# Designing a minibinder for flagellar FliJ

The target is FliJ, a bacterial protein involved in exporting the building blocks of the flagellum. The site is a mostly helical surface that mixes nonpolar and charged side chains, and the binder is a helical protein of 94 residues.

Target sequence: MNSETFRSRVSALIKKSRKALRLYSSMGRLQSHEHSELSEMQIREWQEVNSELSEQLSSALESRYTRRLASNVFLLRDRFYSRWRETEAEAHLKQRELISASEKGEFIKATLLGRELVVLKARKQACQAAHNELQELIERSKLTPPQVQHQEDSGKQQKDKGKPVKSAVVIPLRRKDGSS

Starting binder: SERIQRLLGRLEDLLSEMAKELEENGEDEIAKDVYDVQAKVYAVYSKGSATKEEIEEAIRSILKVIAKVLRKDMSDEEFEIIFFILTVILKLLA

Computed backbone of the complex, before any changes:
């Protein structure tokens, strides 16, 4: 594996993610009245994933040690995979709640649960896209996983690539942070 | 009212577009379920004077089929509009 080629691929992914963040930031400022609050919540999910992807990869790229960069790429891929799976589990629960509310005639509650499911779908798609980009980076660069970490994950059978989403990893930054 | 009738017509059109997308993605069984709900919505608003109970049953049917569709990979634009329209109808029924 060529270290400069691997680092170049990491840099290209950072640039791709930052381009997506600029696009979504621009869309957020130009939101029309026709875009619902739901659309803004979906965009925010993509922004958060791209912000994390670009920031974590940029931080990892500062290391001169290619082995440390590779370890961080694996950790980040596993983080997005876990979040993707957790989001699927939450969506499954919300779906059952929606059906139950609909059967009981609690239609306002069912509608709100439906809106939550759309947001969870966006989170899943964003995490899945980030995972798939990192997995492709790992495969193209022929990286070898850190030996110790695989032994705790019930083996190496984490091959789930998930379904491709449109415009993988092209996702903007989380908007104006109001926390602190 | 006339607003609710127009909104139900919009929902029928959106359900039709959703069913077509599902067919294009090879999801024929759920597409049939969506078409069945579309037909129920049409039956409710084509009368011109649907009762609250008839409208609520249509809403129940829409929400149950949407729960199935949300598990599929497809465009999210229809869902945003559908949930907005449902919210408006529910406020008008209140």
């Amino acid at each position: 594996m060529n270290s400069e080629t691997f680092r170049s691929r990491v840099s290209a992914l950072i640039k791709k993610s930052r381009k997506a963040l600029r696009l979504y930031s621009s869309m957020g400022r130009l939101q029309s009245h026709e875009h619902s609050e739901l659309s803004e919540m979906q965009i925010r999910e993509w922004q958060e994933v791209n912000s994390e992807l670009s920031e974590q990869l940029s931080s990892a790229l500062e290391s001169r040690y290619t082995r440390r960069l590779a370890s961080n790429v694996f950790l980040l891929r596993d983080r997005f995979y876990s979040r993707w799976r957790e989001t699927e589990a939450e969506a499954h629960l919300k779906q059952r709640e929606l059906i139950s509310a609909s059967e009981k005639g609690e239609f306002i509650k069912a509608t709100l649960l439906g809106r939550e499911l759309v947001v969870l779908k966006a989170r899943k798609q964003a995490c899945q896209a980030a995972h798939n980009e990192l997995q492709e980076l790992i495969e193209r660069s022929k990286l070898t996983p850190p030996q110790v970490q695989h032994q705790e994950d019930s083996g190496k059978q984490q091959k789930d690539k998930g379904k491709p989403v449109k415009s993988a990893v092209v996702i903007p930054l989380r908007r104006k942070d109001g926390s602190s | 009212s006339e607003r609710i009738q127009r909104l139900l017509g919009r929902l029928e059109d959106l359900l039709s577009e959703m069913a077509k997308e599902l067919e294009e993605n090879g999801e024929d069984e759920i597409a049939k379920d969506v078409y069945d709900v579309q037909a129920k919505v049409y039956a409710v608003y084509s009368k011109g004077s649907a009762t609250k109970e008839e409208i609520e049953e249509a809403i129940r049917s829409i929400l149950k089929v949407i729960a199935k569709v949300l598990r599929k990979d497809m465009s999210d634009e229809e869902f945003e509009i559908i949930f907005f329209i449902l919210t408006v109808i529910l406020k008008l029924l209140a």

Every structure and outcome here comes from computation, with no affinity actually measured.

At the start, the binder's third helix lies along the target from Gln95 to Leu117. Its fourth helix covers the target face from Phe107 to Lys121 and reaches Leu38 and Ser39. Each variant below makes one or more swaps in the binder and is compared with the running best, initially the starting design.

## Val44Ala

What does trimming this valine do? Predicted affinity stays about the same. Position 44 sits in the binder's second helix, and neither side chain makes lasting contact with the target. The starting design remains the running best.

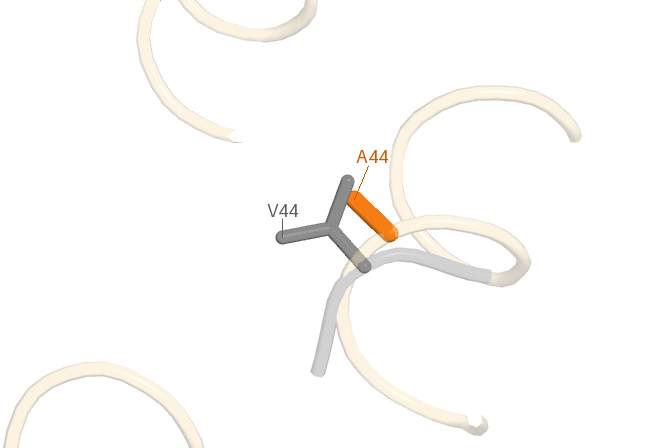
Val44Ala, with no target residue near enough to draw; close-ups show the old side chain in gray, the new one in orange and target residues in blue. Here and below, any dashes link polar atoms that lie close in one sampled model; the text goes by what most predictions agree on, which may be fewer bonds.

## Leu63Ile

Can isoleucine stand in for leucine? The swap is predicted to weaken binding and is dropped. Leu63, in the third helix, rests against target Phe107 and Ala110, whereas with isoleucine the model cannot place the binder reliably. Branching closer to the backbone may suit this spot poorly, though there are no dependable new contacts to confirm it.

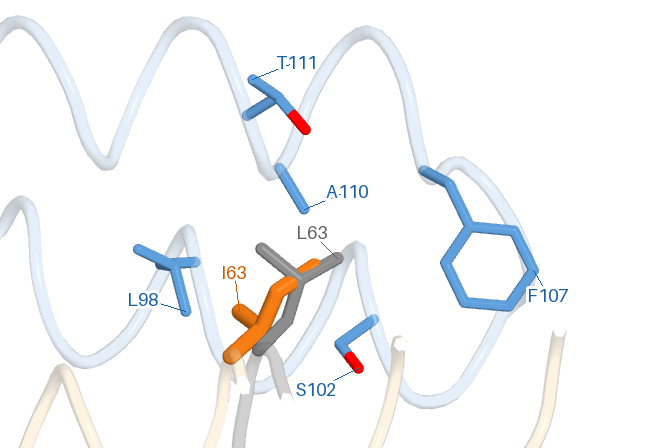
Leu63Ile beside target Leu98, Ser102, Phe107, Ala110 and Thr111.

## Glu77Lys

What follows from reversing this charge in the fourth helix? Predicted affinity is much higher, and the variant becomes the running best. Neither side chain holds a steady contact with the target, although binder Glu80 now touches target His35. Contacts alone do not explain so large a gain. A positive charge may be more welcome near the target's acidic Glu34 and Glu37.

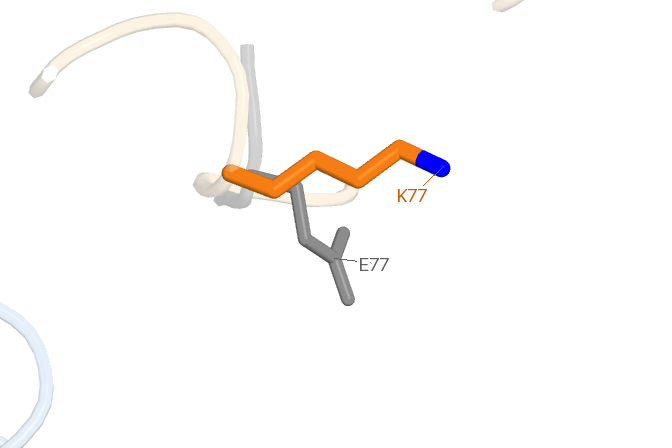
Glu77Lys, with no target residue close enough to show.

## Ser75Glu

Does a glutamate in the loop before the fourth helix matter? The prediction hardly moves, so serine stays. Ser75 has no regular partner, while Glu75 hydrogen-bonds to the backbone of Arg174 near the end of the target chain. That extra bond brings no evident benefit.

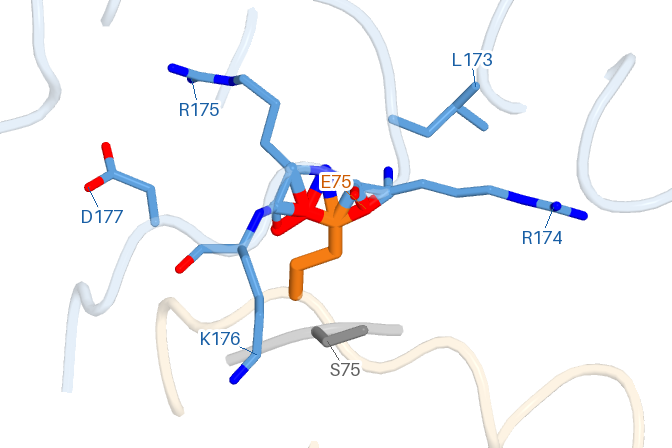
Ser75Glu near target residues Leu173 to Asp177, with the old binder laid onto the new pose.

## Leu63Thr

How does a small polar residue fare here? The variant is less likely to bind, by the model, and leucine is retained. Thr63 still touches target Phe107 and Ala110 and adds a backbone hydrogen bond with Ser102. However, the binder moves: its Arg60 trades target Ser102 for Gly105, and its Lys64 no longer lies against Glu103. Threonine and isoleucine both branch next to the backbone, which suggests that leucine's shape matters.

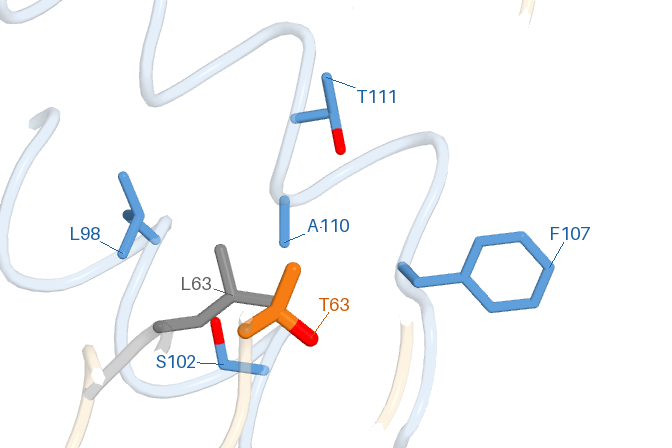
Leu63Thr among target Leu98, Ser102, Phe107, Ala110 and Thr111.

## Arg60Leu/Asp76Ser/Glu80Asp/Phe83Met

What happens when both contacting helices change? Predicted affinity is essentially level, and the running best stands. Leu60 keeps arginine's contact with target Phe107 but loses its hydrogen bond to the Ser102 backbone. Ser76 gives up a hydrogen bond to target Gln42 and a salt bridge with Lys121, and Asp80 takes over both. Met83 stays against target Thr111 and Gly114, exchanging Arg115 for Val118. The binder settles differently, and its losses and gains may cancel.

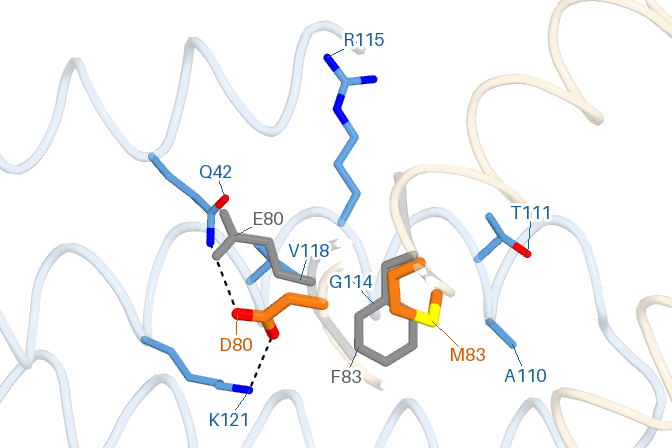
Glu80Asp and Phe83Met near target Gln42, Thr111, Gly114, Val118 and Lys121, with the old binder superimposed on the new pose.

## Leu70Thr/Met74His/Phe83Thr/Phe84Tyr

What do more polar side chains do at these positions? Together they are predicted to weaken binding greatly and are discarded. Thr70 keeps leucine's contact with target Leu117 but loses Gly114. Thr83 reaches only target Arg115, where phenylalanine also covered Thr111 and Gly114. His74 preserves the backbone hydrogen bond to target Lys121, and Tyr84 leans more fully on Glu34.

Glycine has no side chain, so target Gly114 leaves room for bulky partners. Shrinking its neighbors is a plausible cause, though no swap is tested alone.

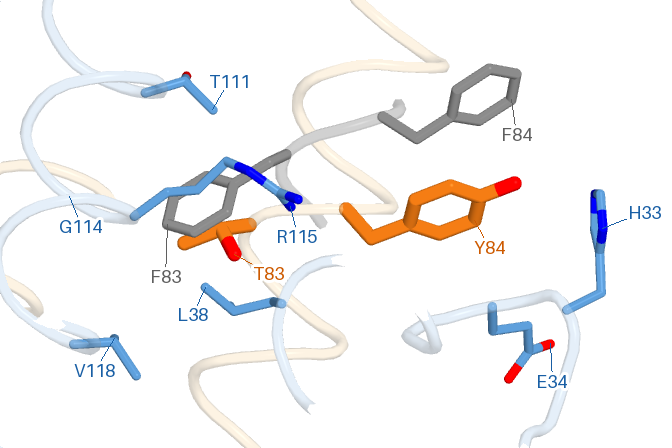
Phe83Thr and Phe84Tyr with target Glu34, Thr111, Gly114 and Arg115.

## Ser16Thr

Does an added methyl group in the first helix register? The model sees no real difference, and the swap is left behind. Neither residue engages the target steadily. A hydrogen bond appears elsewhere, between binder Arg71 and target His92, without changing the outcome.

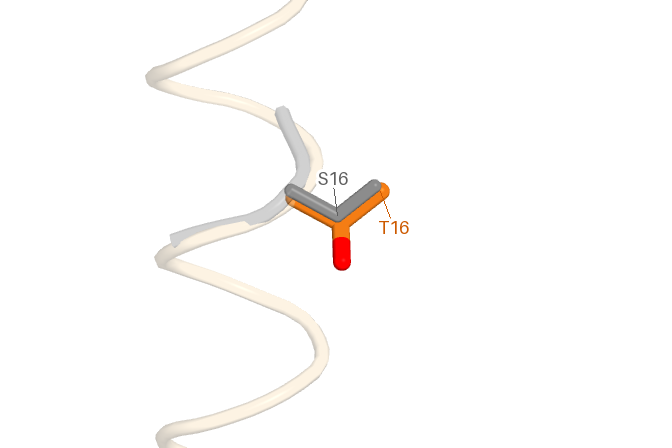
Ser16Thr, with no target residue within drawing range.

## Glu56Val/Arg60His/Arg71Leu/Met74Asp

How does replacing these third-helix and loop residues turn out? Predicted affinity is far lower, so none is kept. Val56 still touches target Phe107, His60 keeps the bond to the Ser102 backbone and adds one to its side chain, and Leu71 extends arginine's contacts to target Ala91. Asp74, however, loses the backbone hydrogen bond to target Lys121, and binder Lys64 loses its salt bridge with Glu103. These losses may outweigh the additions, but no single swap can be blamed.

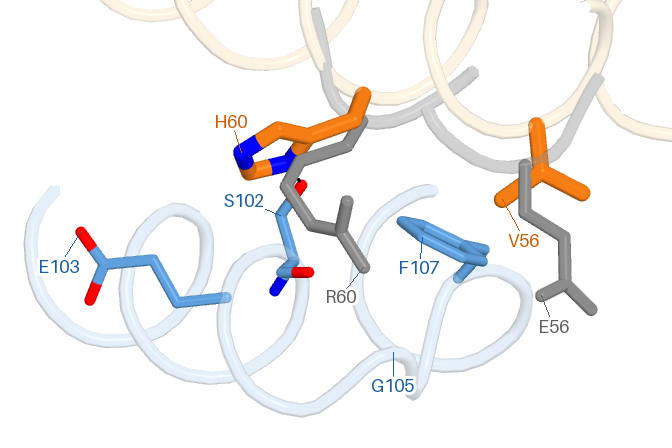
Arg60His and Glu56Val beside target Ser102, Glu103, Gly105 and Phe107.

## Ile59Phe

What comes of offering target Phe107 an aromatic partner? The model rates binding as less likely, and isoleucine stays. Both side chains touch Phe107 from the third helix. With the ring present, binder Leu63 gains target Ser102 and Leu86 gains Thr111, while Ala67 loses Leu98. The extra bulk may disturb how the helix sits.

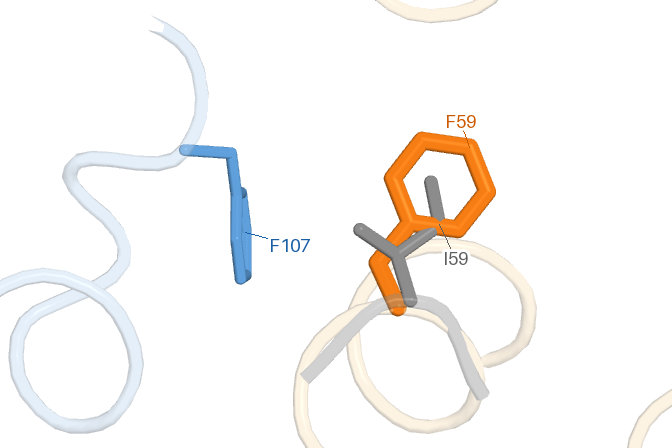
Ile59Phe next to target Phe107.

## Phe84Asn

What if this fourth-helix ring becomes a small amide? The swap is predicted to strengthen binding and joins Lys77 in the running best. Phe84 only grazes target Glu34, whereas Asn84 hydrogen-bonds to Arg115. Binder Glu80 also trades its contact with target His35 for a hydrogen bond to Ser36, and Leu86 meets Thr111. Between charged target residues, a polar group probably serves better than a ring with little to rest on.

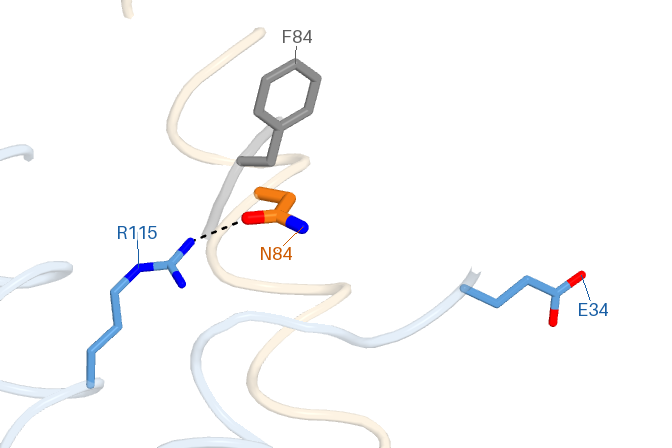
Phe84Asn with target Glu34 and Arg115.

## Glu21Asp/Arg60Asn/Met74Tyr/Asp76Thr

What is the effect of these scattered swaps? Predicted affinity falls sharply, and the running best is unchanged. Position 21 stays clear of the target. Asn60 only brushes target Ser102 and Phe107, losing arginine's hydrogen bond. Tyr74 and Thr76 both let go of target Lys121, and Thr76 also loses Gln42. The binder repositions and its Lys64 salt bridge to target Glu103 breaks. Losing polar links at both ends of the interface may be the cause.

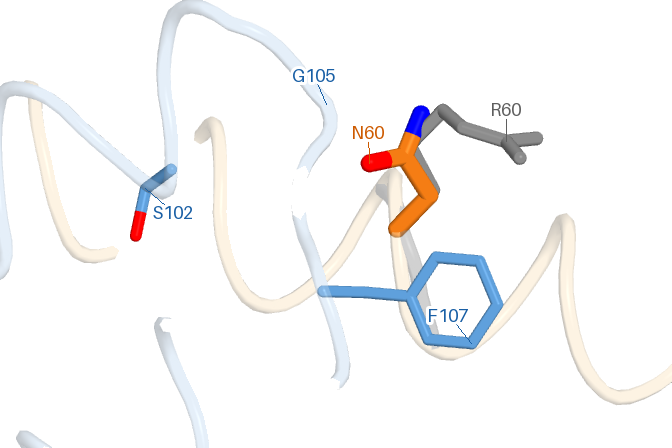
Arg60Asn near target Ser102, Gly105 and Phe107, with the old binder overlaid on the new pose.

## Ala67Tyr

Is there room for a large side chain here in the third helix? The variant is much less likely to bind, by the model, and is set aside. Ala67 nestles against target Leu98 and Ile99, with a backbone hydrogen bond to Gln95. Tyr67 touches Gln95 and Ile99 but loses that bond and Leu98. Farther away, the binder's contacts with target Ser36 through Glu80 and Thr111 through Leu86 disappear. Alanine probably allows a close approach that tyrosine obstructs.

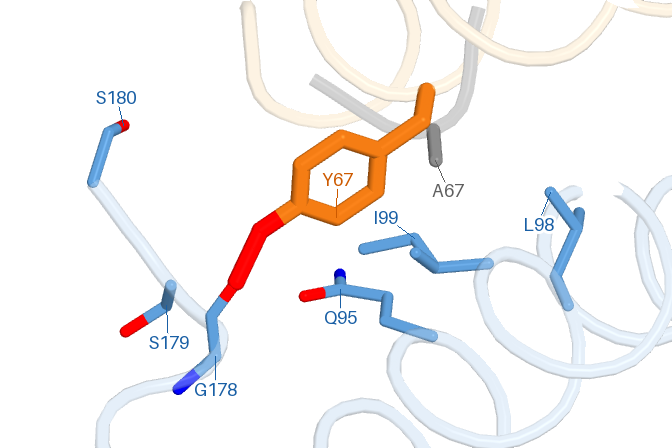
Ala67Tyr beside target Gln95, Leu98 and Ile99, with Gly178 to Ser180 also drawn.

## Lys72Tyr/Ser75Glu/Asp76Ala/Glu78Ile

What does reworking the loop and the start of the fourth helix do? Predicted affinity is higher, and all four swaps enter the running best. Tyr72 keeps the backbone hydrogen bond to target Lys121, although binder Met74 loses its own. Ala76 gives up aspartate's links to target Gln42 and Lys121 and rests against Leu38, a fitting partner for a methyl group. Positions 75 and 78 have no steady contacts before or after.

Binder Glu80 gains a hydrogen bond to the backbone of target Glu37, despite their like charges. A closer fit along this stretch may explain the gain, but the credit belongs to the set.

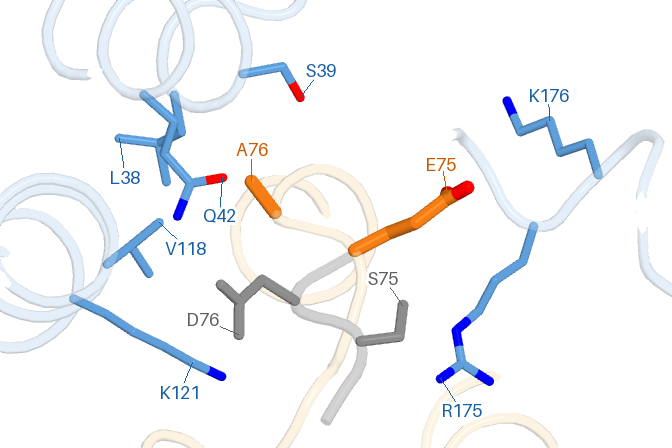
Asp76Ala and Ser75Glu with target Leu38, Gln42, Lys121, Arg175 and Lys176.

## Glu56Asn/Arg71His/Glu75Tyr/Phe83Asn

How does this combination compare? It is predicted to weaken binding severely and is not adopted. Asn56 keeps target Phe107, position 71 remains marginal, and position 75 still has no steady partner. Asn83 hydrogen-bonds to the backbone of target Thr111 but loses phenylalanine's contacts with Gly114 and Arg115. Binder Ala76, Asn84 and Leu86 also lose their partners. As with threonine, a small polar residue at 83 is a reasonable suspect, though its effect is not isolated.

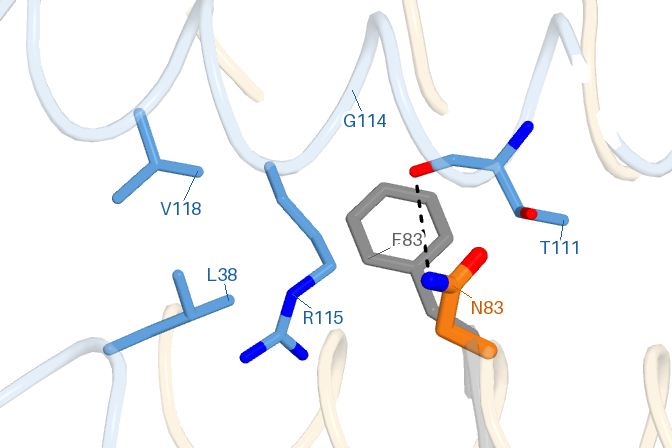
Phe83Asn among target Leu38, Thr111, Gly114, Arg115 and Val118.

## Arg60Lys/Phe79Glu/Phe83Met/Leu86Gln

What happens when these swaps remove both rings from the fourth helix? Predicted affinity is much lower, and the running best holds. Lys60 lacks arginine's bond to target Ser102. Glu79 leaves target Val118 to hydrogen-bond with Gln42, and Met83 moves from Thr111, Gly114 and Arg115 to His35, Leu38 and Val118. Gln86 keeps target Thr111 and adds hydrogen bonds to Arg115 and the Gly114 backbone.

The binder sits differently, and the new bonds apparently cannot replace the lost nonpolar fit. Met83 was tolerated in an earlier combination, so it cannot simply take the blame.

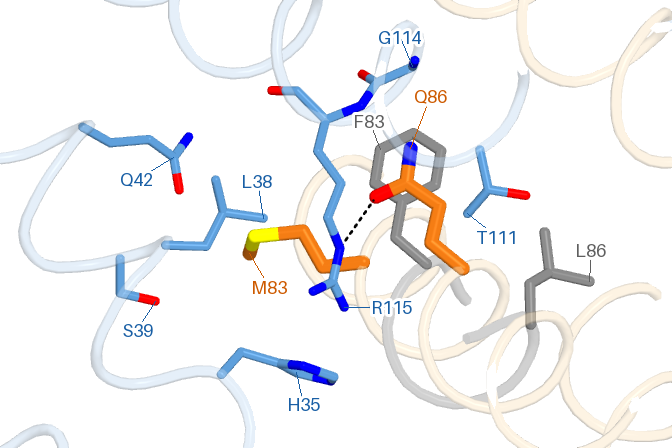
Phe83Met and Leu86Gln near target His35, Leu38, Thr111, Gly114 and Arg115, with the old binder laid onto the new pose.

## What FliJ wants from a binder

The best design overall carries Lys72Tyr/Ser75Glu/Asp76Ala/Glu77Lys/Glu78Ile/Phe84Asn. Its predicted affinity is far higher than that of the start, and its interface is modelled with confidence.

Final binder: SERIQRLLGRLEDLLSEMAKELEENGEDEIAKDVYDVQAKVYAVYSKGSATKEEIEEAIRSILKVIAKVLRYDMEAKIFEIIFNILTVILKLLA

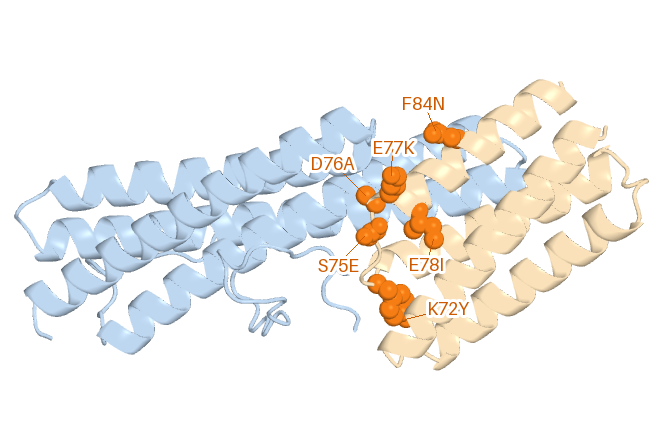
The final complex, with the target in pale blue, the binder in pale orange and side chains that differ from the start as orange spheres.

The predictions favor a well-fitted nonpolar center. Binder Ile59, Leu63 and Leu90 gather around target Phe107, and a small Ala67 lies against Leu98 and Ile99. Binder Leu70 and Phe79 cover target Leu117 and Val118, while Leu86 meets Thr111 and a bulky Phe83 lies over Gly114. Single swaps support the choices at 59, 63 and 67; the rest are inferred from contacts or combined swaps.

Around that center, the model prefers complementary polar groups. Binder Lys77 forms a salt bridge with target Glu34 in the final complex, Asn84 bonds to Arg115, and Glu80 bonds along Ser36 to Leu38. Binder Arg60 and Lys64 hold target Ser102 and Glu103, although one variant does without those polar links at no net predicted cost. The salt bridge from position 76 to target Lys121 also appears dispensable.

The predictions argue against large rings at binder positions 59 and 67, isoleucine or threonine at 63, and, less certainly, small or polar replacements at 70, 79 and 83. Extra hydrogen bonds do not appear to repay the loss of that central fit.